Scientist: The target is the bacterial CRISPR-associated endoribonuclease Cas2: MHVVIAFDVSDNRARYRVVRVLKGYARRVQKSVFEAVDLDRASYLRMRSLVEVHIDPSTDSVRYYRLCGSCVERVEHYGVGPGVLDGPEICEVV

The starting antibody Fv, with heavy (HC) and light (LC) chains each numbered sequentially, is: VH: EVQLLESGGGLVQPGGSLRLSCAASGFTFSKYVMMWVRQAPGKGLEWVSSILPRFNVTFYADTVKGRFTISRDNSKNTLYLQMNSLRAEDTAVYYCARLGGYLNRSWLYWGQGTLVTVSS VL: QSALTQPASVSGSPGQSITISCTGTSSEIGDNDDVSWYQQHPGKAPKLMIYDVSKRPSGVSNRFSGSKSGNTASLTISGLQAEDEADYYCSSDLVFKTYVFGTGTKVTVL

In silico complex, binder last:
Amino acid sequence: MHVVIAFDVSDNRARYRVVRVLKGYARRVQKSVFEAVDLDRASYLRMRSLVEVHIDPSTDSVRYYRLCGSCVERVEHYGVGPGVLDGPEICEVV
Amino acid sequence: EVQLLESGGGLVQPGGSLRLSCAASGFTFSKYVMMWVRQAPGKGLEWVSSILPRFNVTFYADTVKGRFTISRDNSKNTLYLQMNSLRAEDTAVYYCARLGGYLNRSWLYWGQGTLVTVSS
Amino acid sequence: QSALTQPASVSGSPGQSITISCTGTSSEIGDNDDVSWYQQHPGKAPKLMIYDVSKRPSGVSNRFSGSKSGNTASLTISGLQAEDEADYYCSSDLVFKTYVFGTGTKVTVL
Repeated sequence: MHVVIAFDVSDNRARYRVVRVLKGYARRVQKSVFEAVDLDRASYLRMRSLVEVHIDPSTDSVRYYRLCGSCVERVEHYGVGPGVLDGPEICEVV
Repeated sequence: EVQLLESGGGLVQPGGSLRLSCAASGFTFSKYVMMWVRQAPGKGLEWVSSILPRFNVTFYADTVKGRFTISRDNSKNTLYLQMNSLRAEDTAVYYCARLGGYLNRSWLYWGQGTLVTVSS
Repeated sequence: QSALTQPASVSGSPGQSITISCTGTSSEIGDNDDVSWYQQHPGKAPKLMIYDVSKRPSGVSNRFSGSKSGNTASLTISGLQAEDEADYYCSSDLVFKTYVFGTGTKVTVL
């Protein structure tokens, strides 16, 4: 499965730990957004379990957008930074 | 007050099986990472296994993978360790442990331990 | 899953300061602040002395302090007393996937 992970974690140290977990499963594409490709269900649940230990549900949130293969091809990226789930980045012709 | 009470230790022959239990009180059991840590006689502390609160995701030390199974029953506030194919080197005091929590707390709260002896 | 490296023993006279080292990889120590220290007297469960590299829990004497430099964490016991004679273990939490302990250090008060 392909997954976009977006989070809003208020505590700095909890956020650092969330980032450390997510780097083992996905690529950081924005400050609070990660993208994972070819994640099997076991890895997905493990990632969620490790992330959600750090989440205070009264102040924080995490969103998991699970994309099918055809939906991945429709992801579009503009601006600085890598896109993992969008198509190959086309070199802009001058 | 956090309390962890291990039970089920004893003498068992090599190749045998044993199930350890840990009764937990003083906290919301279902929210915490739980662990087993062991200490062989005269030896240091060794992490054995962890179980995470969501989706019952588990991790094992390489020395016990395939032989030990960690589980939890949140309705009984009880952590378990099923130990199969026991070996002499599994002889140790087994501690139940709770991870301290989510916000910058990575230390362990410890039970008192239960002795497992694997001997012919 | 290798243990963190500690000296097998450290000794000192009453009133002196001693330091116990704990060395691991960058992922275990250097880039990881989830480092704790435990004291264990014979026949007893470990007791937390230091967490988050250098923080001391309530009820632990200020004679105990922790620090880290590079891939080495250190526990310092100042004003050494007879009751400090015990085994000491460092630990590192590898983001809840694994939890690793040091090899342990026996502290002897001369």

Colleague: All structures and binding outcomes here come from computation, not measurement.

Scientist: What happens with HC F59W and LC N32L together?

Colleague: Predicted binding is weaker. HC Phe59 rests against the target's Arg46 and Leu50, whereas tryptophan keeps only Leu50. LC Asn32 hydrogen-bonds to target Arg20, which leucine's side chain cannot do. Other contacts shift too, so either substitution could be responsible.

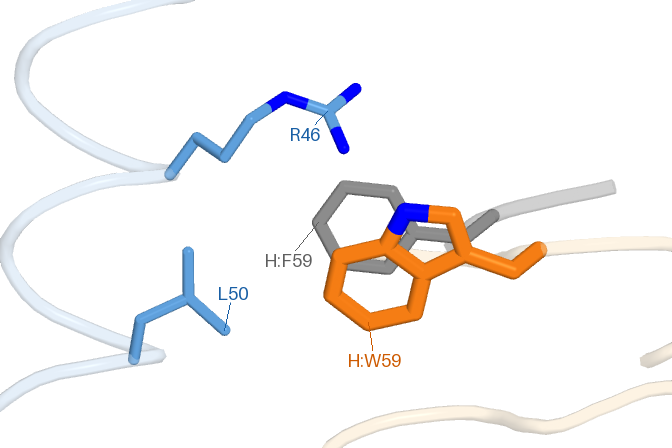
HC F59W beside target Arg46 and Leu50, with the old side chain gray, the new one orange and target residues blue. These views use one predicted model apiece and draw its polar contacts as dashes; the text follows the consensus of the predictions, so the two can differ.

Scientist: What about LC D34E?

Colleague: Expected affinity is about the same. In the first light-chain loop, Asp34 forms salt bridges with target Arg13, Arg17 and Arg20. The longer glutamate loses Arg20 but keeps the others and lies against Arg17, so this basic patch seems to accept either acid.

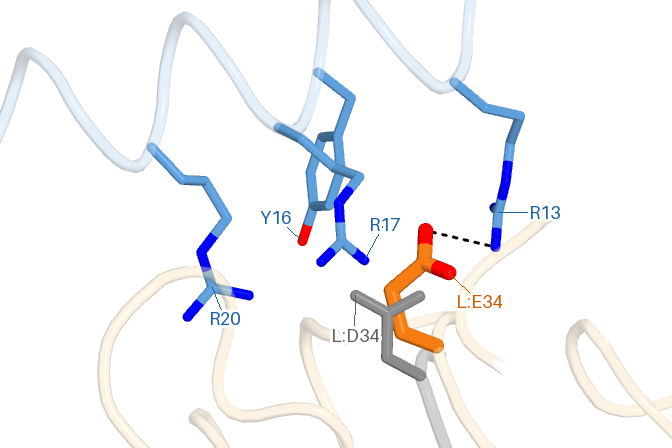
LC D34E with target Arg13, Tyr16, Arg17 and Arg20.

Scientist: And HC L103K, in the third heavy-chain loop?

Colleague: It is predicted to be harmless. Leucine and lysine both merely graze target Arg17, which may be why the added positive charge costs nothing evident. Elsewhere, LC Asp33 gains a salt bridge to target Arg13, without an overall benefit.

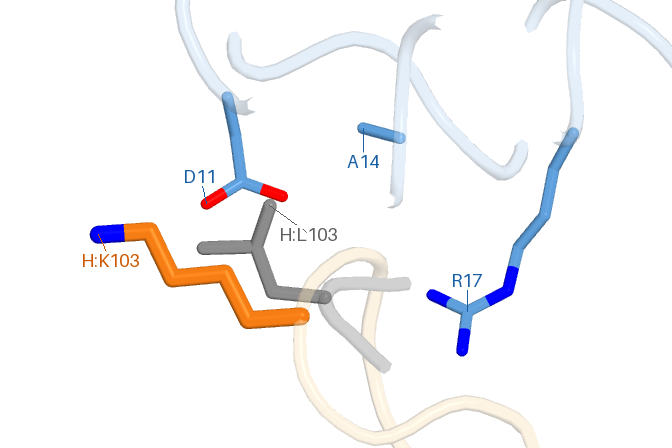
HC L103K with target Asp11, Ala14 and Arg17.

Scientist: How does a mutant with HC P53Q and F55Y fare?

Colleague: The pair is expected to reduce affinity. Glutamine touches target Val53 as proline does. Tyrosine keeps phenylalanine's contacts with target Leu45, Arg48 and Ser49, and adds hydrogen bonds to Arg48 and Glu52. Those contacts don't explain the decline. Proline may help shape this second heavy-chain loop, but neither substitution is isolated here.

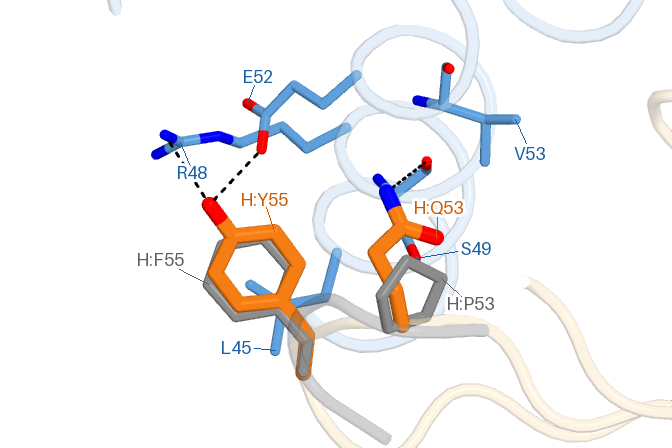
HC F55Y and P53Q with target Leu45, Arg48, Ser49, Glu52 and Val53.

Scientist: What does LC K97W do?

Colleague: It is predicted to be harmful. Lys97, in the third light-chain loop, has no consistent contact with the target, while tryptophan reaches target Leu50, Val53 and His54. However, HC Arg105 now sits near target Arg17, and repulsion between them might outweigh the extra packing.

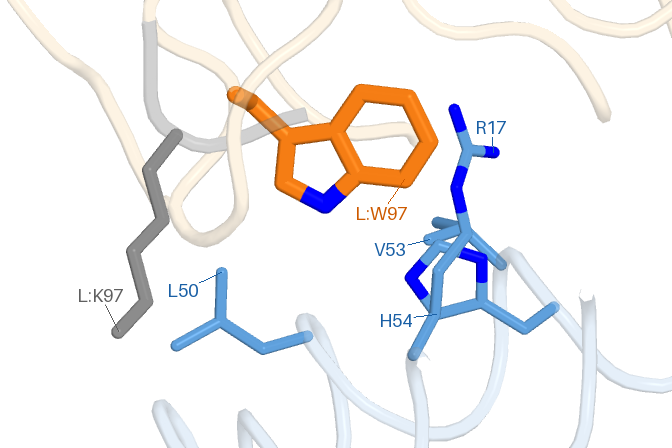
LC K97W with target Arg17, Leu50, Val53 and His54, the old binder overlaid on the new pose.

Scientist: Suppose we combine HC V57G with LC V95A.

Colleague: That mutant has weaker predicted binding. HC Val57 sits against target Arg46 and Ser49, whereas glycine hardly reaches Ser49. At LC 95, alanine still touches target Val21, as valine does. Lost heavy-chain packing is a plausible cause, though both substitutions remove nonpolar surface.

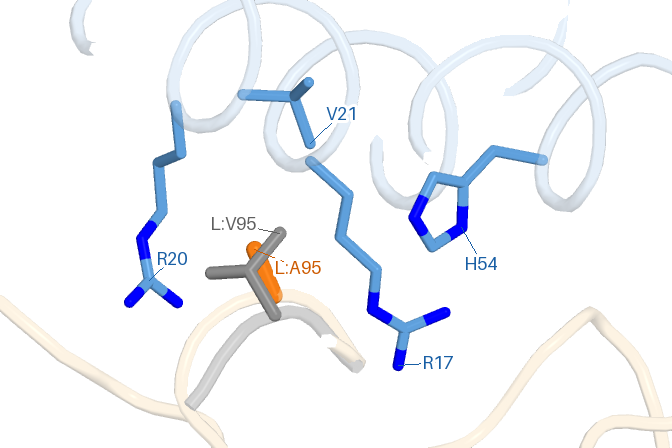
LC V95A with target Arg17, Arg20, Val21 and His54.

Scientist: What about HC L52Q with HC Y102W?

Colleague: Predicted affinity is essentially unchanged. Glutamine preserves leucine's contacts with target Ser49 and Leu50, so a polar side chain of similar size seems acceptable. Tyr102 only brushes target Val53 and Asp56, while tryptophan settles against Asp56. Meanwhile, HC Arg54 loses a backbone hydrogen bond with target Ser49.

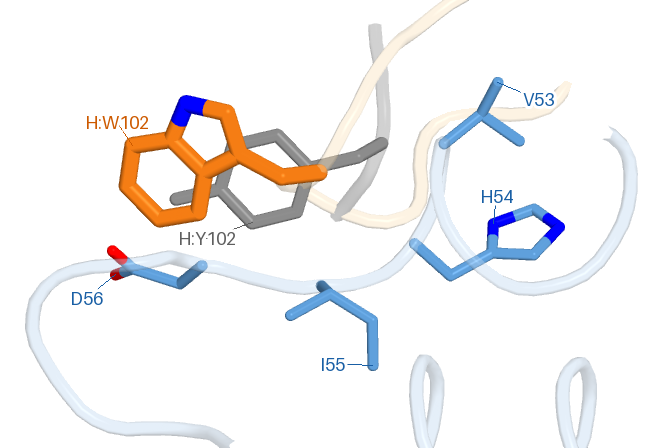
HC Y102W with target Val53, His54, Ile55 and Asp56.

Scientist: And HC L52G with HC Y102R, at those same positions?

Colleague: Predicted binding is far weaker. The complex has no reliable modelled arrangement, so the new contacts are unknown. Glycine removes the side chain that covers target Ser49 and Leu50, and arginine adds positive charge against an arginine-rich target. Either could contribute.

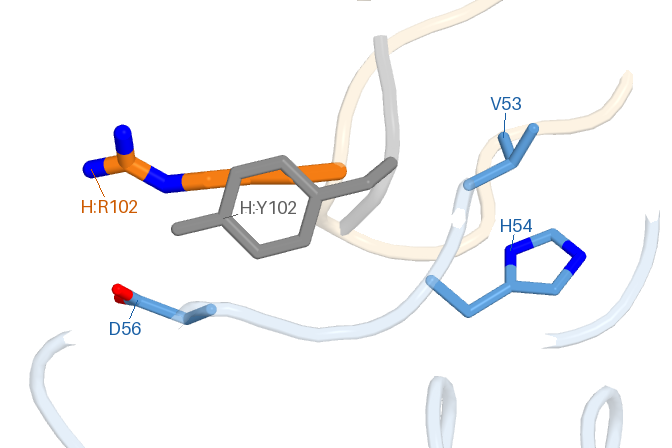
HC Y102R with target Val53, His54 and Asp56.

Scientist: What happens with LC N32D?

Colleague: It is expected to enhance affinity, and this mutant becomes the baseline. Asparagine's hydrogen bond to target Arg20 gives way to aspartate lying against target Tyr16, while LC Asp33 gains a salt bridge to Arg20. Backbone hydrogen bonds from LC Asp31 to target Tyr16 and from LC Asp33 to target Arg13 disappear. Extra negative charge beside the basic patch probably more than compensates.

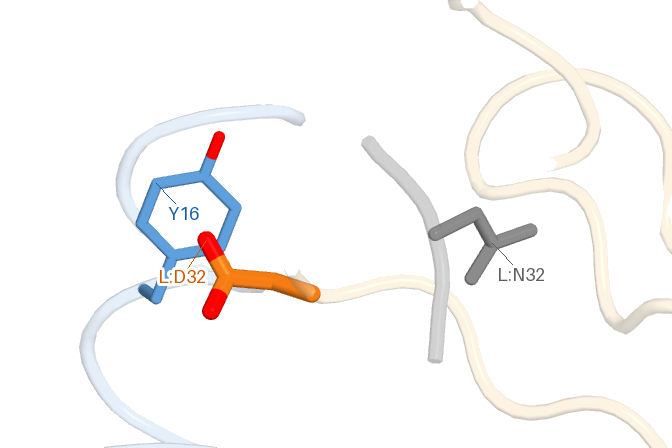
LC N32D with target Tyr16, the old binder overlaid on the new pose.

Scientist: On that baseline, what does HC Y102Q do?

Colleague: It leaves expected affinity about level. Tyr102 now leans on target His54 and Asp56, while glutamine only skims the stretch from Val53 to Pro57. The aromatic ring therefore seems dispensable.

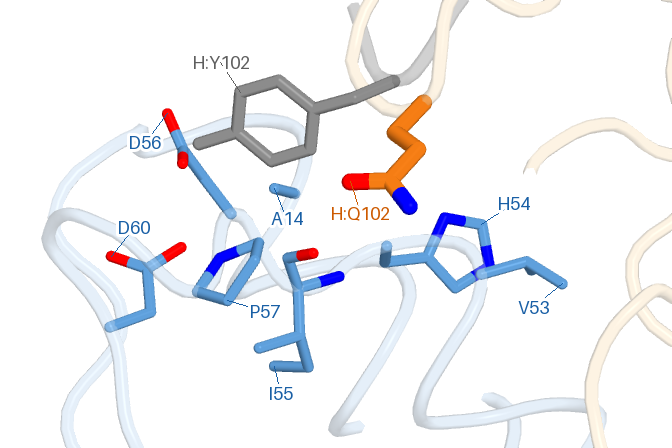
HC Y102Q with target Ala14, Val53, His54, Ile55, Asp56, Pro57 and Asp60.

Scientist: How about HC R54L with LC F96T?

Colleague: Together they are predicted to be harmless. HC Arg54 forms a salt bridge with target Glu52 but also lies near the positive Arg48. Leucine touches both and keeps the backbone hydrogen bond with Ser49, so lost attraction and relieved repulsion may cancel. LC Phe96 contacts target Val21 and Gly24, whereas threonine just grazes Leu50.

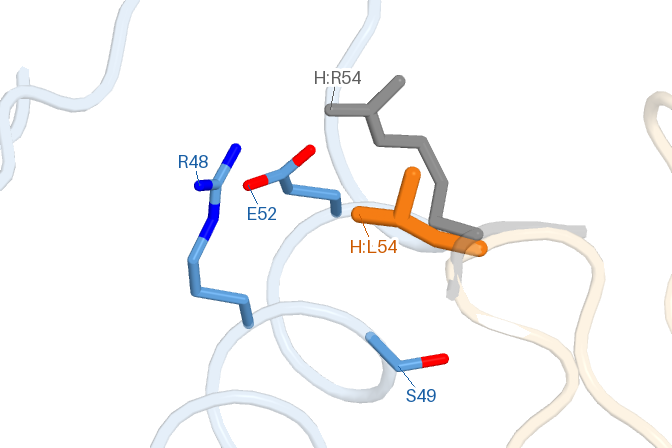
HC R54L with target Arg48, Ser49 and Glu52.

Scientist: And HC L52M with HC L103Y?

Colleague: Predicted binding stays about where it is. Methionine, also nonpolar, covers the same target residues as leucine: Ser49, Leu50 and Val53. Leu103 has no lasting contact, and tyrosine scarcely reaches target Ile55. The salt bridge to target Arg17 passes from LC Asp34 to LC Asp33, suggesting that these acids can share the work.

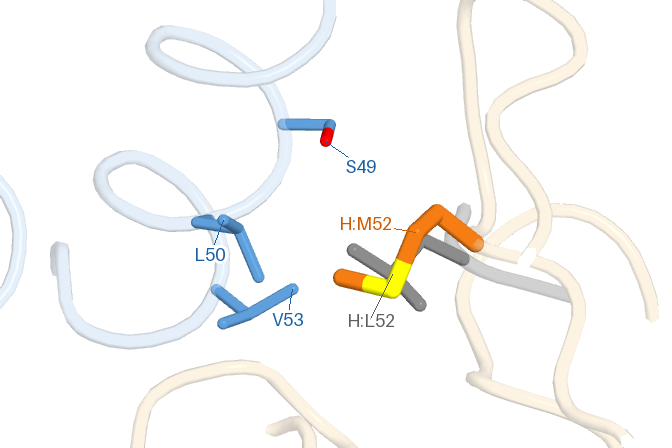
HC L52M with target Ser49, Leu50 and Val53.

Scientist: What does HC P53L do?

Colleague: This substitution is expected to reduce affinity. Leucine still touches target Val53, but HC Phe55 loses contact with target Ser49, and LC Val95 with target Val21. The earlier mutant with glutamine here also has weaker predicted binding, consistent with proline's constrained backbone positioning the loop.

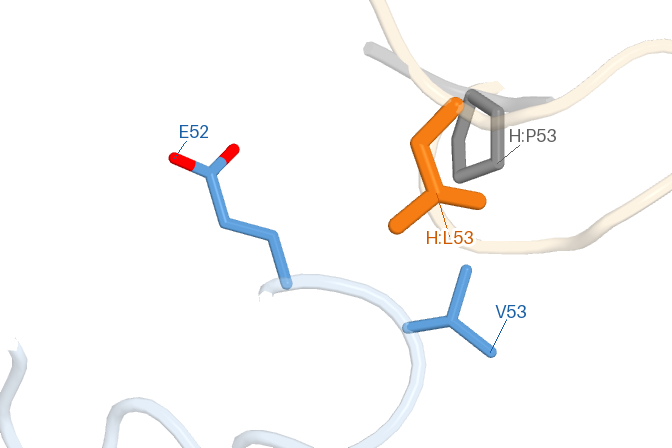
HC P53L with target Glu52 and Val53.

Scientist: What about HC L103T?

Colleague: It is predicted to be neutral. Neither leucine nor threonine holds a consistent target contact, although HC Tyr102 gains one with target Pro57. As with lysine and tyrosine, little seems to depend on this side chain.

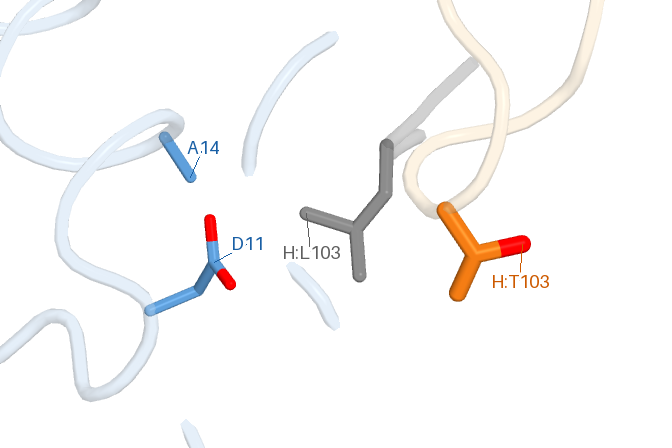
HC L103T with target Asp11 and Ala14.

Scientist: And LC D34S?

Colleague: Expected affinity hardly moves. Serine gives up aspartate's salt bridges to target Arg13 and Arg17, but LC Asp32 takes them over. LC Asp33 loses its bridge to target Arg20, while LC Asp31 regains its backbone hydrogen bond with target Tyr16. The loop apparently has enough acids to cover the loss.

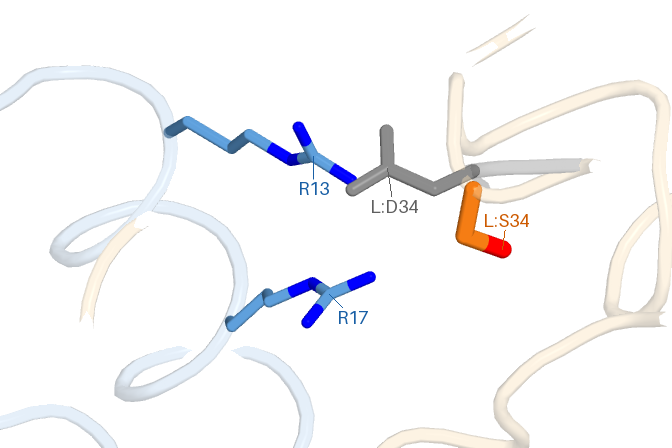
LC D34S with target Arg13 and Arg17.

Scientist: How do HC N104H and R105L fare together?

Colleague: Predicted binding is stronger, making this mutant the baseline. Neither asparagine nor histidine at 104 engages the target consistently. Arg105 touches target His54 but sits near the like-charged Arg17, whereas leucine rests against target Val53. LC Asp32 gains a backbone hydrogen bond with Arg17, and HC Pro53 loses contact with Val53. Trading repulsion for nonpolar packing is a plausible explanation, though histidine's share cannot be separated.

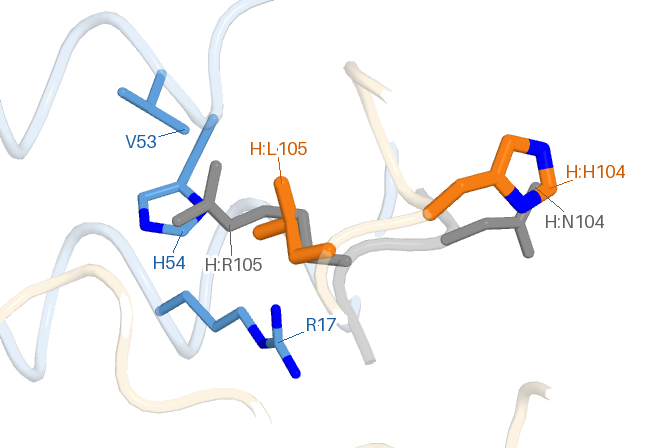
HC R105L and N104H with target Arg17, Val53 and His54.

Scientist: Which design comes out best overall?

Colleague: The one carrying LC N32D, HC N104H and HC R105L. Its predicted binding is stronger than the starting antibody's, with moderate confidence in the modelled interface. Its sequence is: VH: EVQLLESGGGLVQPGGSLRLSCAASGFTFSKYVMMWVRQAPGKGLEWVSSILPRFNVTFYADTVKGRFTISRDNSKNTLYLQMNSLRAEDTAVYYCARLGGYLHLSWLYWGQGTLVTVSS VL: QSALTQPASVSGSPGQSITISCTGTSSEIGDDDDVSWYQQHPGKAPKLMIYDVSKRPSGVSNRFSGSKSGNTASLTISGLQAEDEADYYCSSDLVFKTYVFGTGTKVTVL

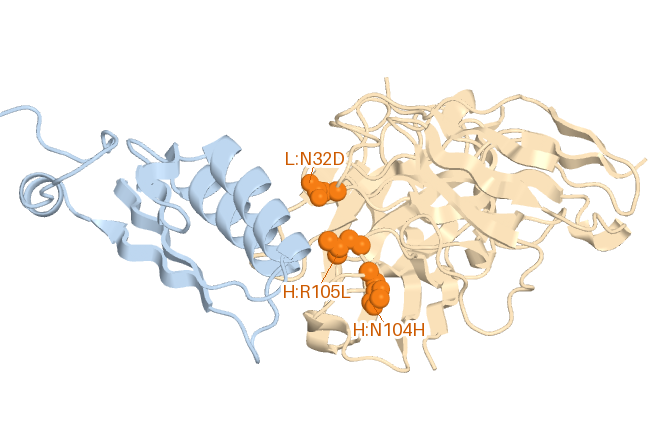
The whole final complex, with the target pale blue, the binder pale orange and side chains that differ from the start as orange spheres.

Scientist: So what does this target want from a binder?

Colleague: The predictions favor acids facing the target's helical Arg13, Arg17 and Arg20. LC Asp33, Asp34, Asp52 and Asp93 supply the salt bridges in the best design, with Asp32 against target Tyr16. The cluster's overall charge seems more important than any particular pairing.

They also favor mostly nonpolar coverage of the target helix spanning Leu45 to Val53, provided by HC Leu52, Phe55, Val57, Phe59 and Leu105. HC 52 appears to accept methionine or glutamine, and proline is preferred at HC 53. HC Arg54 pairs with target Glu52 but seems replaceable, and HC 102 and 103 tolerate several side chains.

The predictions argue against tryptophan at LC 97 and, less directly, against glycine at HC 52 or 57 and arginine at HC 105, near target Arg17. Extra contacts alone are no guarantee of stronger predicted binding.